# Tuning a helical minibinder against a DUF6673 protein

The target is a DUF6673 domain-containing protein from Ruminococcus gnavus. Its binding site is a mostly helical surface with both nonpolar and charged side chains.

Target sequence: MKEKESEPMSRWKFNNFETDIDFTDADFMEKFEDCYEKMVAKSKKVPKVGKVSEITRAQCKVFNDFYDRLFGDGTSEKMFLGKNSMDMRVKAANSLFDLRNSEQSRYNSMVNKYTPNRKARRGANKNR

Starting binder, 63 residues: QSIAEQSATKAIAEYWIKQDSKSISETQKAIQKADGEKQQKLAKDLVEYVEDFAEYMDVLMNL

Here is the predicted structure of the unmutated complex.
Amino acid sequence: MKEKESEPMSRWKFNNFETDIDFTDADFMEKFEDCYEKMVAKSKKVPKVGKVSEITRAQCKVFNDFYDRLFGDGTSEKMFLGKNSMDMRVKAANSLFDLRNSEQSRYNSMVNKYTPNRKARRGANKNR
Amino acid sequence: QSIAEQSATKAIAEYWIKQDSKSISETQKAIQKADGEKQQKLAKDLVEYVEDFAEYMDVLMNL
């Protein structure tokens, strides 16, 4: 039970990239928020006119920079296998979001298990 | 900033993330089948869907 007392890491995998993530760590939360803010700003700078292949590559680079900033250099290469598909970038983003939501649900379930419910507040549990 | 307002914001962001994910996937598939001017219009649409997706994901992650 020692592992239940430490903050559990979430294991995230996408293609050839794997990492442990602590969604409860304040420093990670701050970095995560900063990375998304930068991602939004960069997405607004993608050209809407020009060669389709170059526009697609620019869109993919927005996501590559996000993952490389968040998890370190080389991350996007492992995740996307040298391909410039926006479908892969969206799938990766949804995979990460799904993991974060799964961890919120697990955490909320754990908190409810240790926190007495409303019926315990009456007199039975006061031990007056 | 109430819990009810945060829940509504979360639901709206999750809805649009799902809609934009569908639009991105459909547009990417259509790009693969198209050429010329049709491809360029689809690429512009894709850029706009991805921008919207990123904005709602950012909203969600800041709750």

The site includes the target's aromatic Phe32, Tyr36, Phe63 and Phe97, a lysine-rich stretch from Lys44 to Lys51, and a helix beginning just after Ser85. All structures and outcomes here are computed rather than measured, and real binding may differ. Each mutant is made from, and compared with, the best design so far, called the template.

## Gln28 to Glu

The binder is modified by changing Gln28 to Glu, and its predicted affinity rises sharply. In the binder's first helix, glutamine only grazes target Met86 and Asp87. Glutamate hydrogen-bonds to their backbones and to target Ser85. The start of a helix exposes backbone NH groups that welcome a negative charge, which probably outweighs repulsion from Asp87. Binder Met57 and Met61 also gain contacts, and this mutant becomes the template.

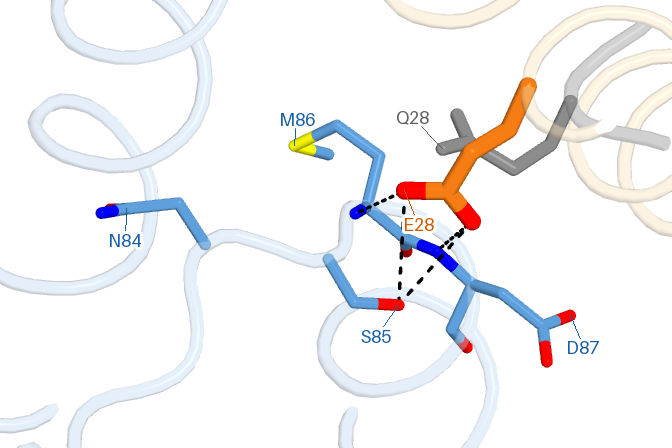
Gln28 to Glu, with the old side chain gray, the new one orange, and target Asn84, Ser85, Met86 and Asp87 blue. Throughout, dashed lines are the polar contacts of just the one model drawn; the discussion ignores those that don't recur across predictions.

## Met61 to Glu

The computed effect of Met61 to Glu on binding is severely detrimental. Late in the binder's second helix, methionine lies against target Phe32, Glu33, Tyr36, Phe97 and Arg100. The mutant cannot be placed reliably, plausibly because a carboxylate is costly to bury among aromatic rings. Met61 stays.

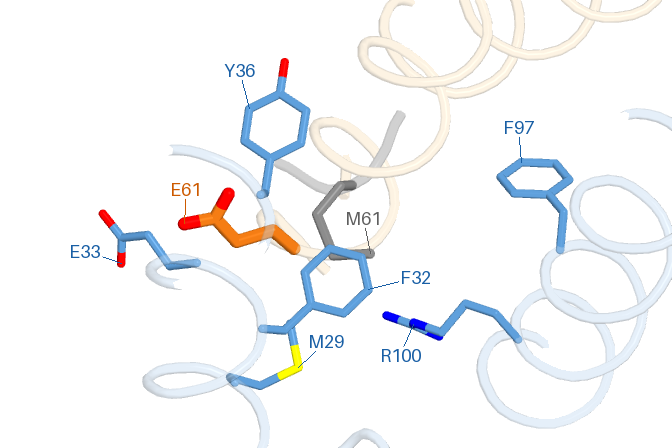
Met61 to Glu, with target Phe32, Glu33, Tyr36, Phe97 and Arg100.

## Leu63 to Ile

Leu63 to Ile appears highly detrimental to modelled binding. The binder's terminal leucine only brushes target Arg100, yet its isomer leaves the complex uncertain. The contacts do not explain so large an effect, and leucine is kept.

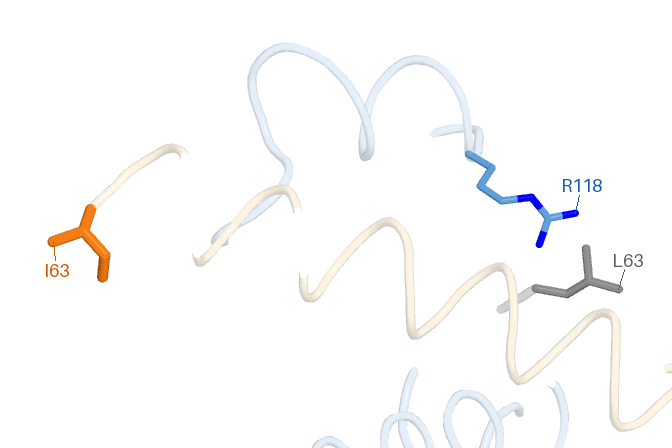
Leu63 to Ile, overlaid on the template's pose near target Arg118.

## Gln40 to Lys

The Gln40 to Lys mutation greatly compromises predicted affinity. Glutamine, in the second helix, hydrogen-bonds to the backbone of Gly50 in a target loop. With lysine, no dependable binding mode emerges. It may reproduce that bond poorly while bringing positive charge toward target Lys51. The template is unchanged.

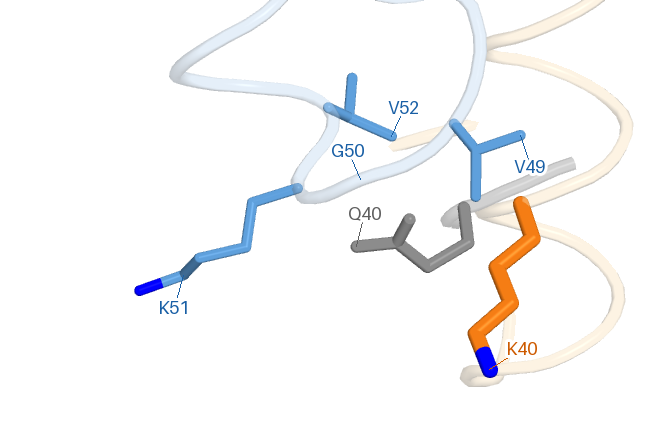
Gln40 to Lys, with target Val49, Gly50, Lys51 and Val52.

## Asn62 to Lys

For the Asn62 to Lys mutant, binding is expected to improve. Asparagine, at the end of the second helix, has no lasting contact with the target, whereas lysine forms a salt bridge with target Glu37. Greater reach and a complementary charge likely account for the gain. Lys62 joins Glu28 in the template.

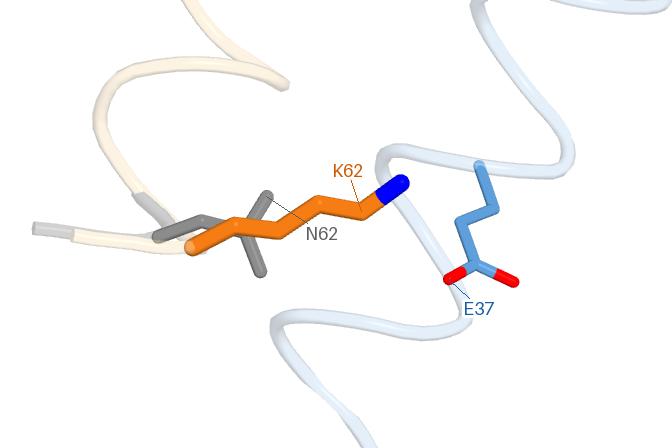
Asn62 to Lys beside target Glu37.

## Ala43 to Glu

When Ala43 is changed to Glu, predicted affinity holds steady. Alanine, in the second helix, rests on target Val52. Glutamate keeps that contact, reaches target Ile55 and hydrogen-bonds to Thr56. However, binder Leu46 loses its hold on target Gln59, and binder Met61 its backbone bond to target Arg100. Gains and losses seem to cancel, so alanine remains.

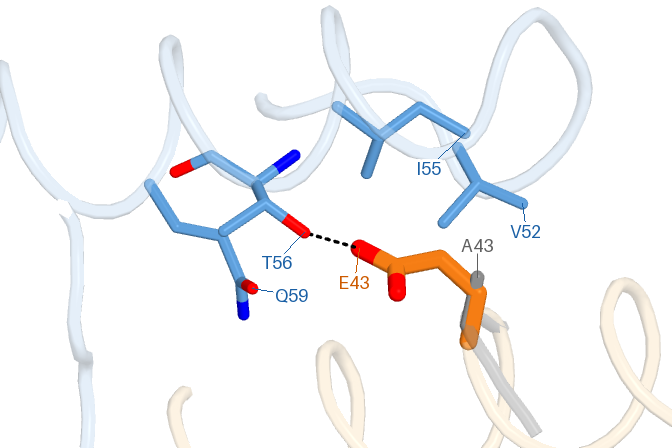
Ala43 to Glu, with target Val52, Ile55, Thr56 and Gln59.

## Phe53 to Leu

The modelled effect of Phe53 to Leu on binding is neutral. From the second helix, the ring touches target Phe63, Val90, Ala93 and Asn94, while leucine retains only Val90. Binder Glu28 and Leu46 also lose some contact. A smaller hydrophobic side chain apparently suffices, but the template keeps phenylalanine.

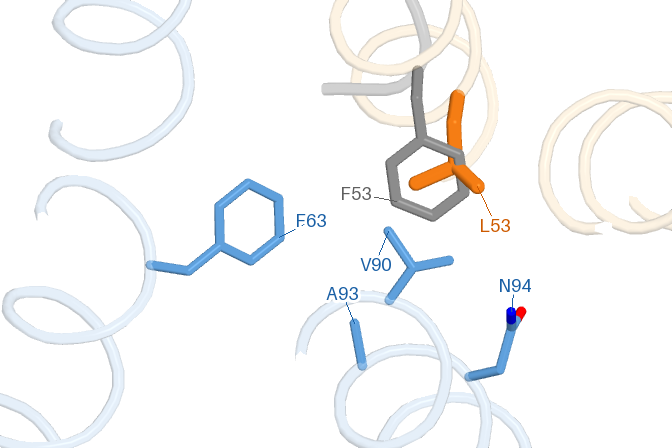
Phe53 to Leu, with target Phe63, Val90, Ala93 and Asn94.

## Met57 to Arg

Met57 to Arg appears beneficial to predicted binding. This second-helix methionine lies against target Tyr36, Ala93, Asn94 and Phe97. Arginine keeps all but Ala93 and adds a hydrogen bond to Asn94, suggesting that its long stem stands in for methionine while its tip finds a polar partner. Nearby contacts rearrange: for example, the backbone of binder Ala54 now bonds to target Tyr36, and binder Phe53 leaves target Phe63. Arg57 is carried forward.

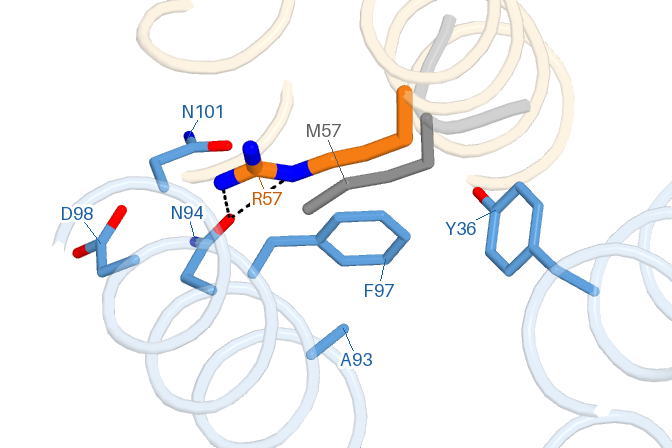
Met57 to Arg, with target Tyr36, Ala93, Asn94 and Phe97.

## Ile3 to Trp

The Ile3 to Trp mutation spares computed affinity. Isoleucine, early in the first helix, has no stable target partner, and tryptophan merely skims target Lys126. The position seems too peripheral for the extra bulk to matter, and the mutation is not adopted.

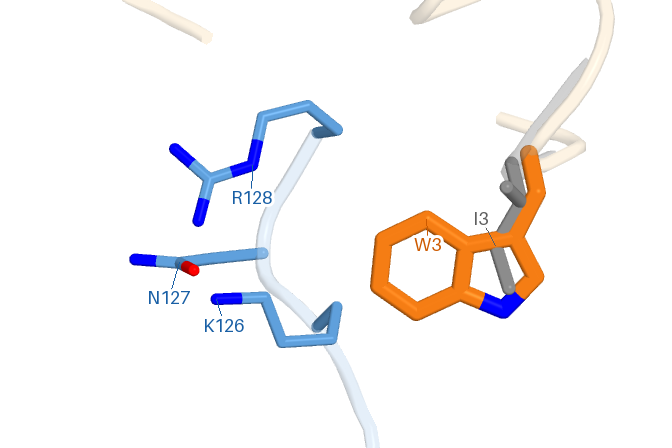
Ile3 to Trp, with target Lys126, Asn127 and Arg128.

## Val50 to Thr

For the Val50 to Thr mutant, binding is predicted to deteriorate greatly. Valine, in the second helix, nestles against target Gln59, Phe63 and Met86, and threonine holds none of these contacts. The two are similar in shape, so the likely cause is a hydroxyl replacing a methyl group in a largely nonpolar patch. Valine stays.

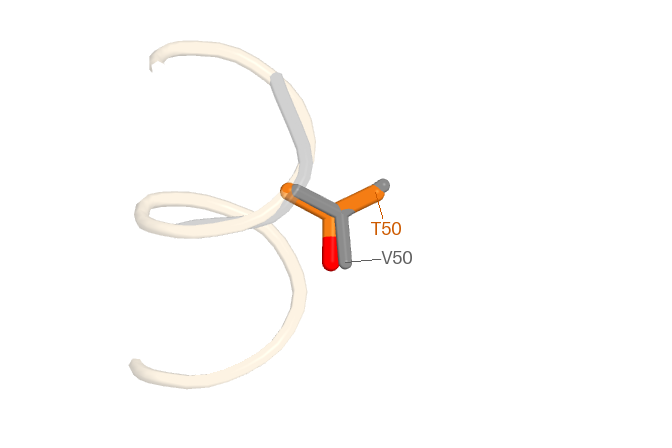
Val50 to Thr, with the template binder overlaid on the mutant's pose.

## Leu46 to Asp

With Leu46 changed to Asp, expected affinity falls steeply. This second-helix leucine hydrogen-bonds to target Gln59 through its backbone. Aspartate could in principle do the same, yet the mutant has no well-defined placement. Its charge or its poor helix-forming tendency may be responsible, and it is set aside.

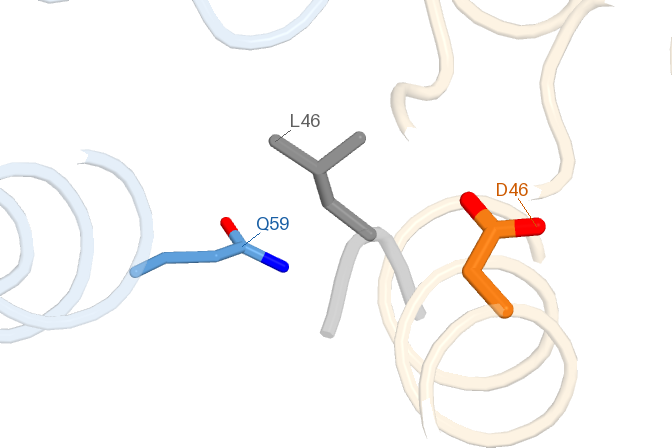
Leu46 to Asp, overlaid on the template's pose beside target Gln59.

## Leu46 to Tyr

The predicted effect of Leu46 to Tyr on binding is neutral. Tyrosine trades the backbone bond to target Gln59 for packing against target Met86. Together with the aspartate result, this suggests that large, uncharged side chains suit the position. Leucine is retained.

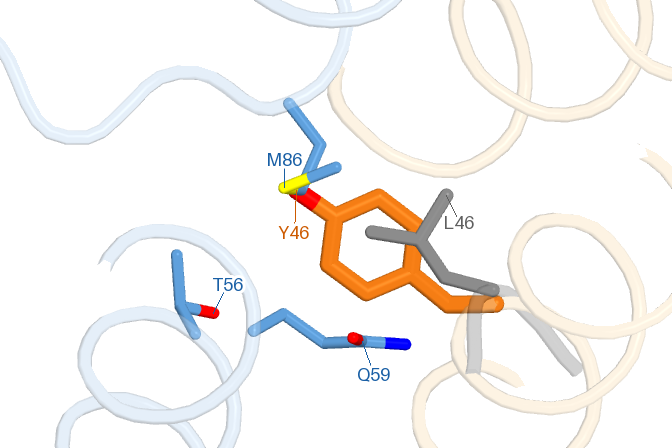
Leu46 to Tyr, with target Thr56, Gln59 and Met86.

## Ala43 to Leu

Ala43 to Leu appears strongly detrimental to computed binding. Leucine reaches target Ile55 as well as Val52, but the binder shifts, losing the bond from its Leu46 to target Gln59 and the packing of its Glu55 against target Lys44. Since glutamate is tolerated here, the difficulty may be leucine's branched shape more than size alone. Alanine stays.

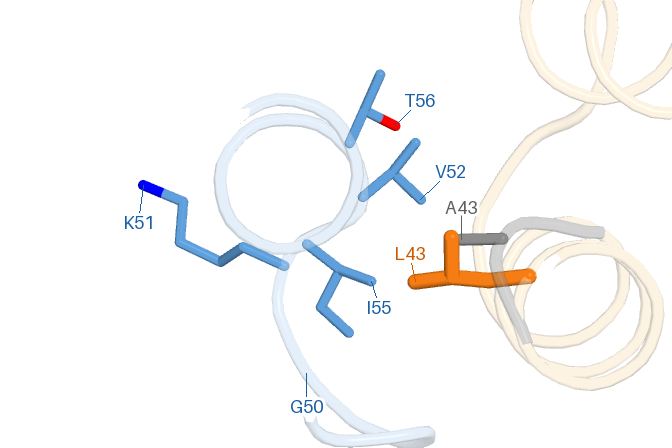
Ala43 to Leu, with target Val52, Ile55 and Thr56.

## Glu28 to Ile

The Glu28 to Ile mutation severely compromises modelled affinity. An isoleucine side chain cannot replace glutamate's hydrogen bonds to target Ser85 and the backbones of Met86 and Asp87. That probably explains why the binder's position becomes uncertain, and glutamate is kept.

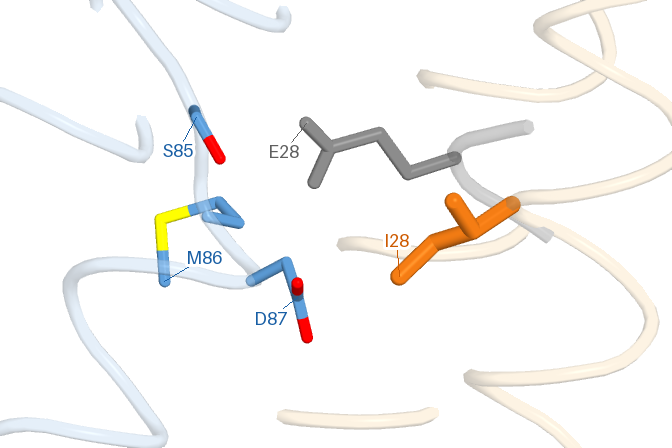
Glu28 to Ile, overlaid on the template's pose near target Ser85, Met86 and Asp87.

## Arg57 to Thr

For the Arg57 to Thr mutant, binding is expected to deteriorate sharply. Arginine spans target Tyr36, Asn94 and Phe97, whereas threonine yields no convincing complex. Methionine also serves here, so lost length is a likelier cause than lost charge. Arginine remains.

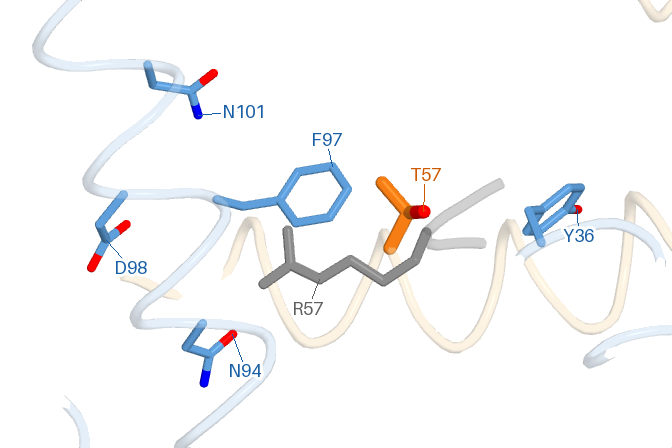
Arg57 to Thr, with target Tyr36, Asn94, Phe97 and Asp98.

## Ala54 to Leu

On changing Ala54 to Leu, predicted affinity drops markedly. Alanine's backbone bond from the second helix to target Tyr36 disappears, and leucine finds no lasting partner. The binder moves, loosening contacts at its Leu46, Val47 and Val50, while its Tyr49 and Tyr56 meet target Arg128 and Arg121, respectively. There is probably too little room for leucine, and the template stands.

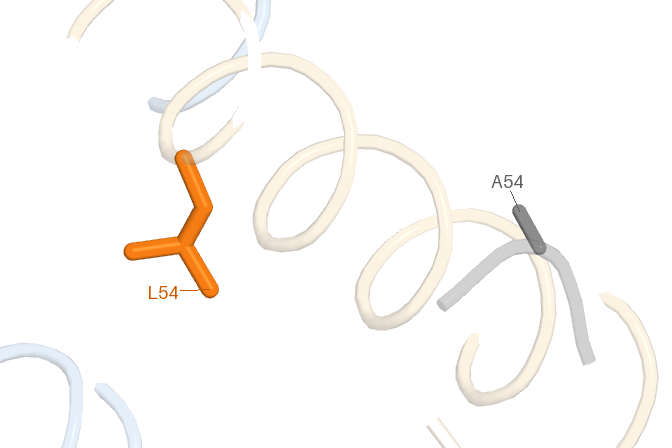
Ala54 to Leu, with the template binder overlaid on the mutant's pose.

## Ile3 to Met

The computed effect of Ile3 to Met on binding is neutral. Unlike isoleucine, methionine settles against Asn125 and Lys126 near the target's C terminus. As with tryptophan, touching this region seems to add little, so isoleucine is kept.

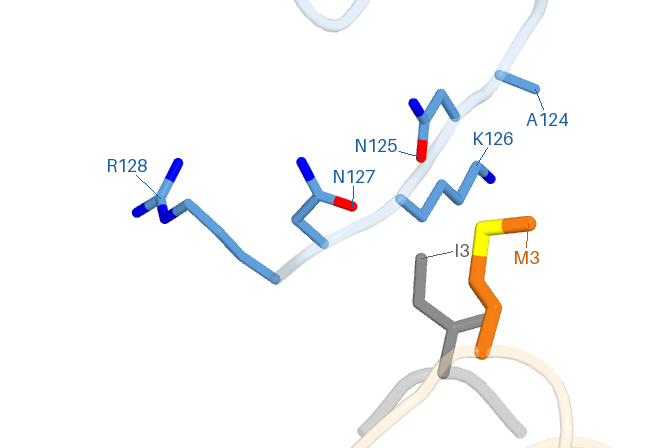
Ile3 to Met, with target Ala124 through Arg128.

## Glu28 to Asn

Glu28 to Asn appears very detrimental to predicted binding. Glutamate's hydrogen bonds give way to glancing contact with target Ser85, Met86 and Asp87, and binder Ile24 parts from Met86. Asparagine is polar but short and neutral. Since glutamine also does poorly, the site seems to need negative charge, perhaps along with reach. Glutamate stays.

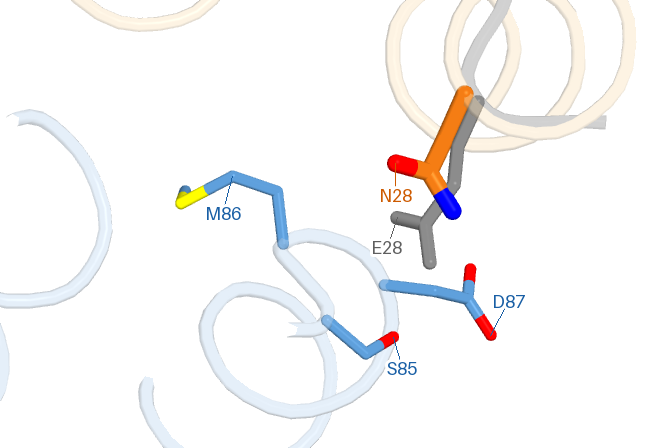
Glu28 to Asn, with target Ser85, Met86 and Asp87.

## Phe53 to Val

The Phe53 to Val mutation compromises expected affinity. The ring's contacts with target Val90, Ala93 and Asn94 vanish, and the binder sits differently. Valine is probably too short to cross a gap that leucine can still bridge, and it is not adopted.

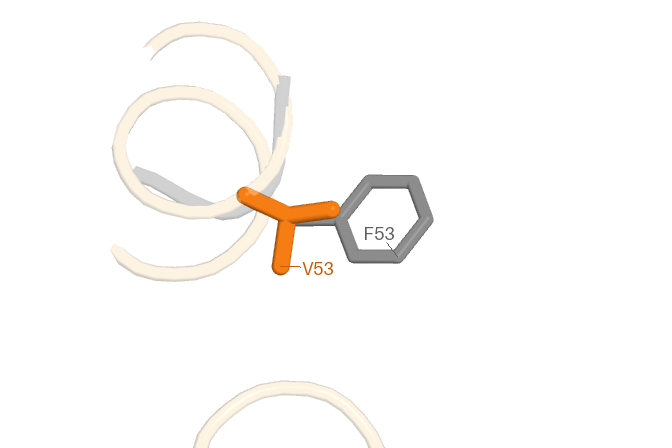
Phe53 to Val, with the template binder overlaid on the mutant's pose.

## The final design and what the target favors

The best design combines Gln28 to Glu, Met57 to Arg and Asn62 to Lys. It is predicted to bind far better than the starting binder, with a confidently modelled interface.

Final sequence: QSIAEQSATKAIAEYWIKQDSKSISETEKAIQKADGEKQQKLAKDLVEYVEDFAEYRDVLMKL

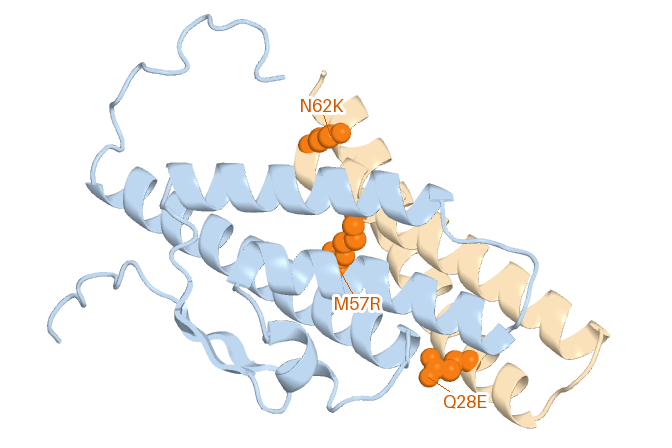
The final complex, with the target pale blue, the binder pale orange and the mutated side chains as orange spheres.

The predictions favor a binder whose second helix carries most of the interface. They call for nonpolar Val50 against target Phe63 and Met86, phenylalanine or leucine at position 53 against target Val90, and Met61 among the target's aromatic rings. Binder position 57 needs a long side chain, and arginine, which also bonds to target Asn94, is the best of those tried.

Around this core, the favored polar residues are binder Glu28 at the start of the target helix following Ser85, and binder Gln40 at the backbone of target Gly50. Binder Lys62 also helps, although its salt bridge is not among the final design's steady contacts. Binder position 46 accepts leucine or tyrosine, alanine suits positions 43 and 54, and position 3 seems to matter little.

The predictions argue against leucine at binder positions 43 and 54, short branched side chains at 53 and 57, threonine at 50, acids at 46 and 61, lysine at 40 and neutral residues at 28. Isoleucine at 63 is also best avoided, though the reason is unclear.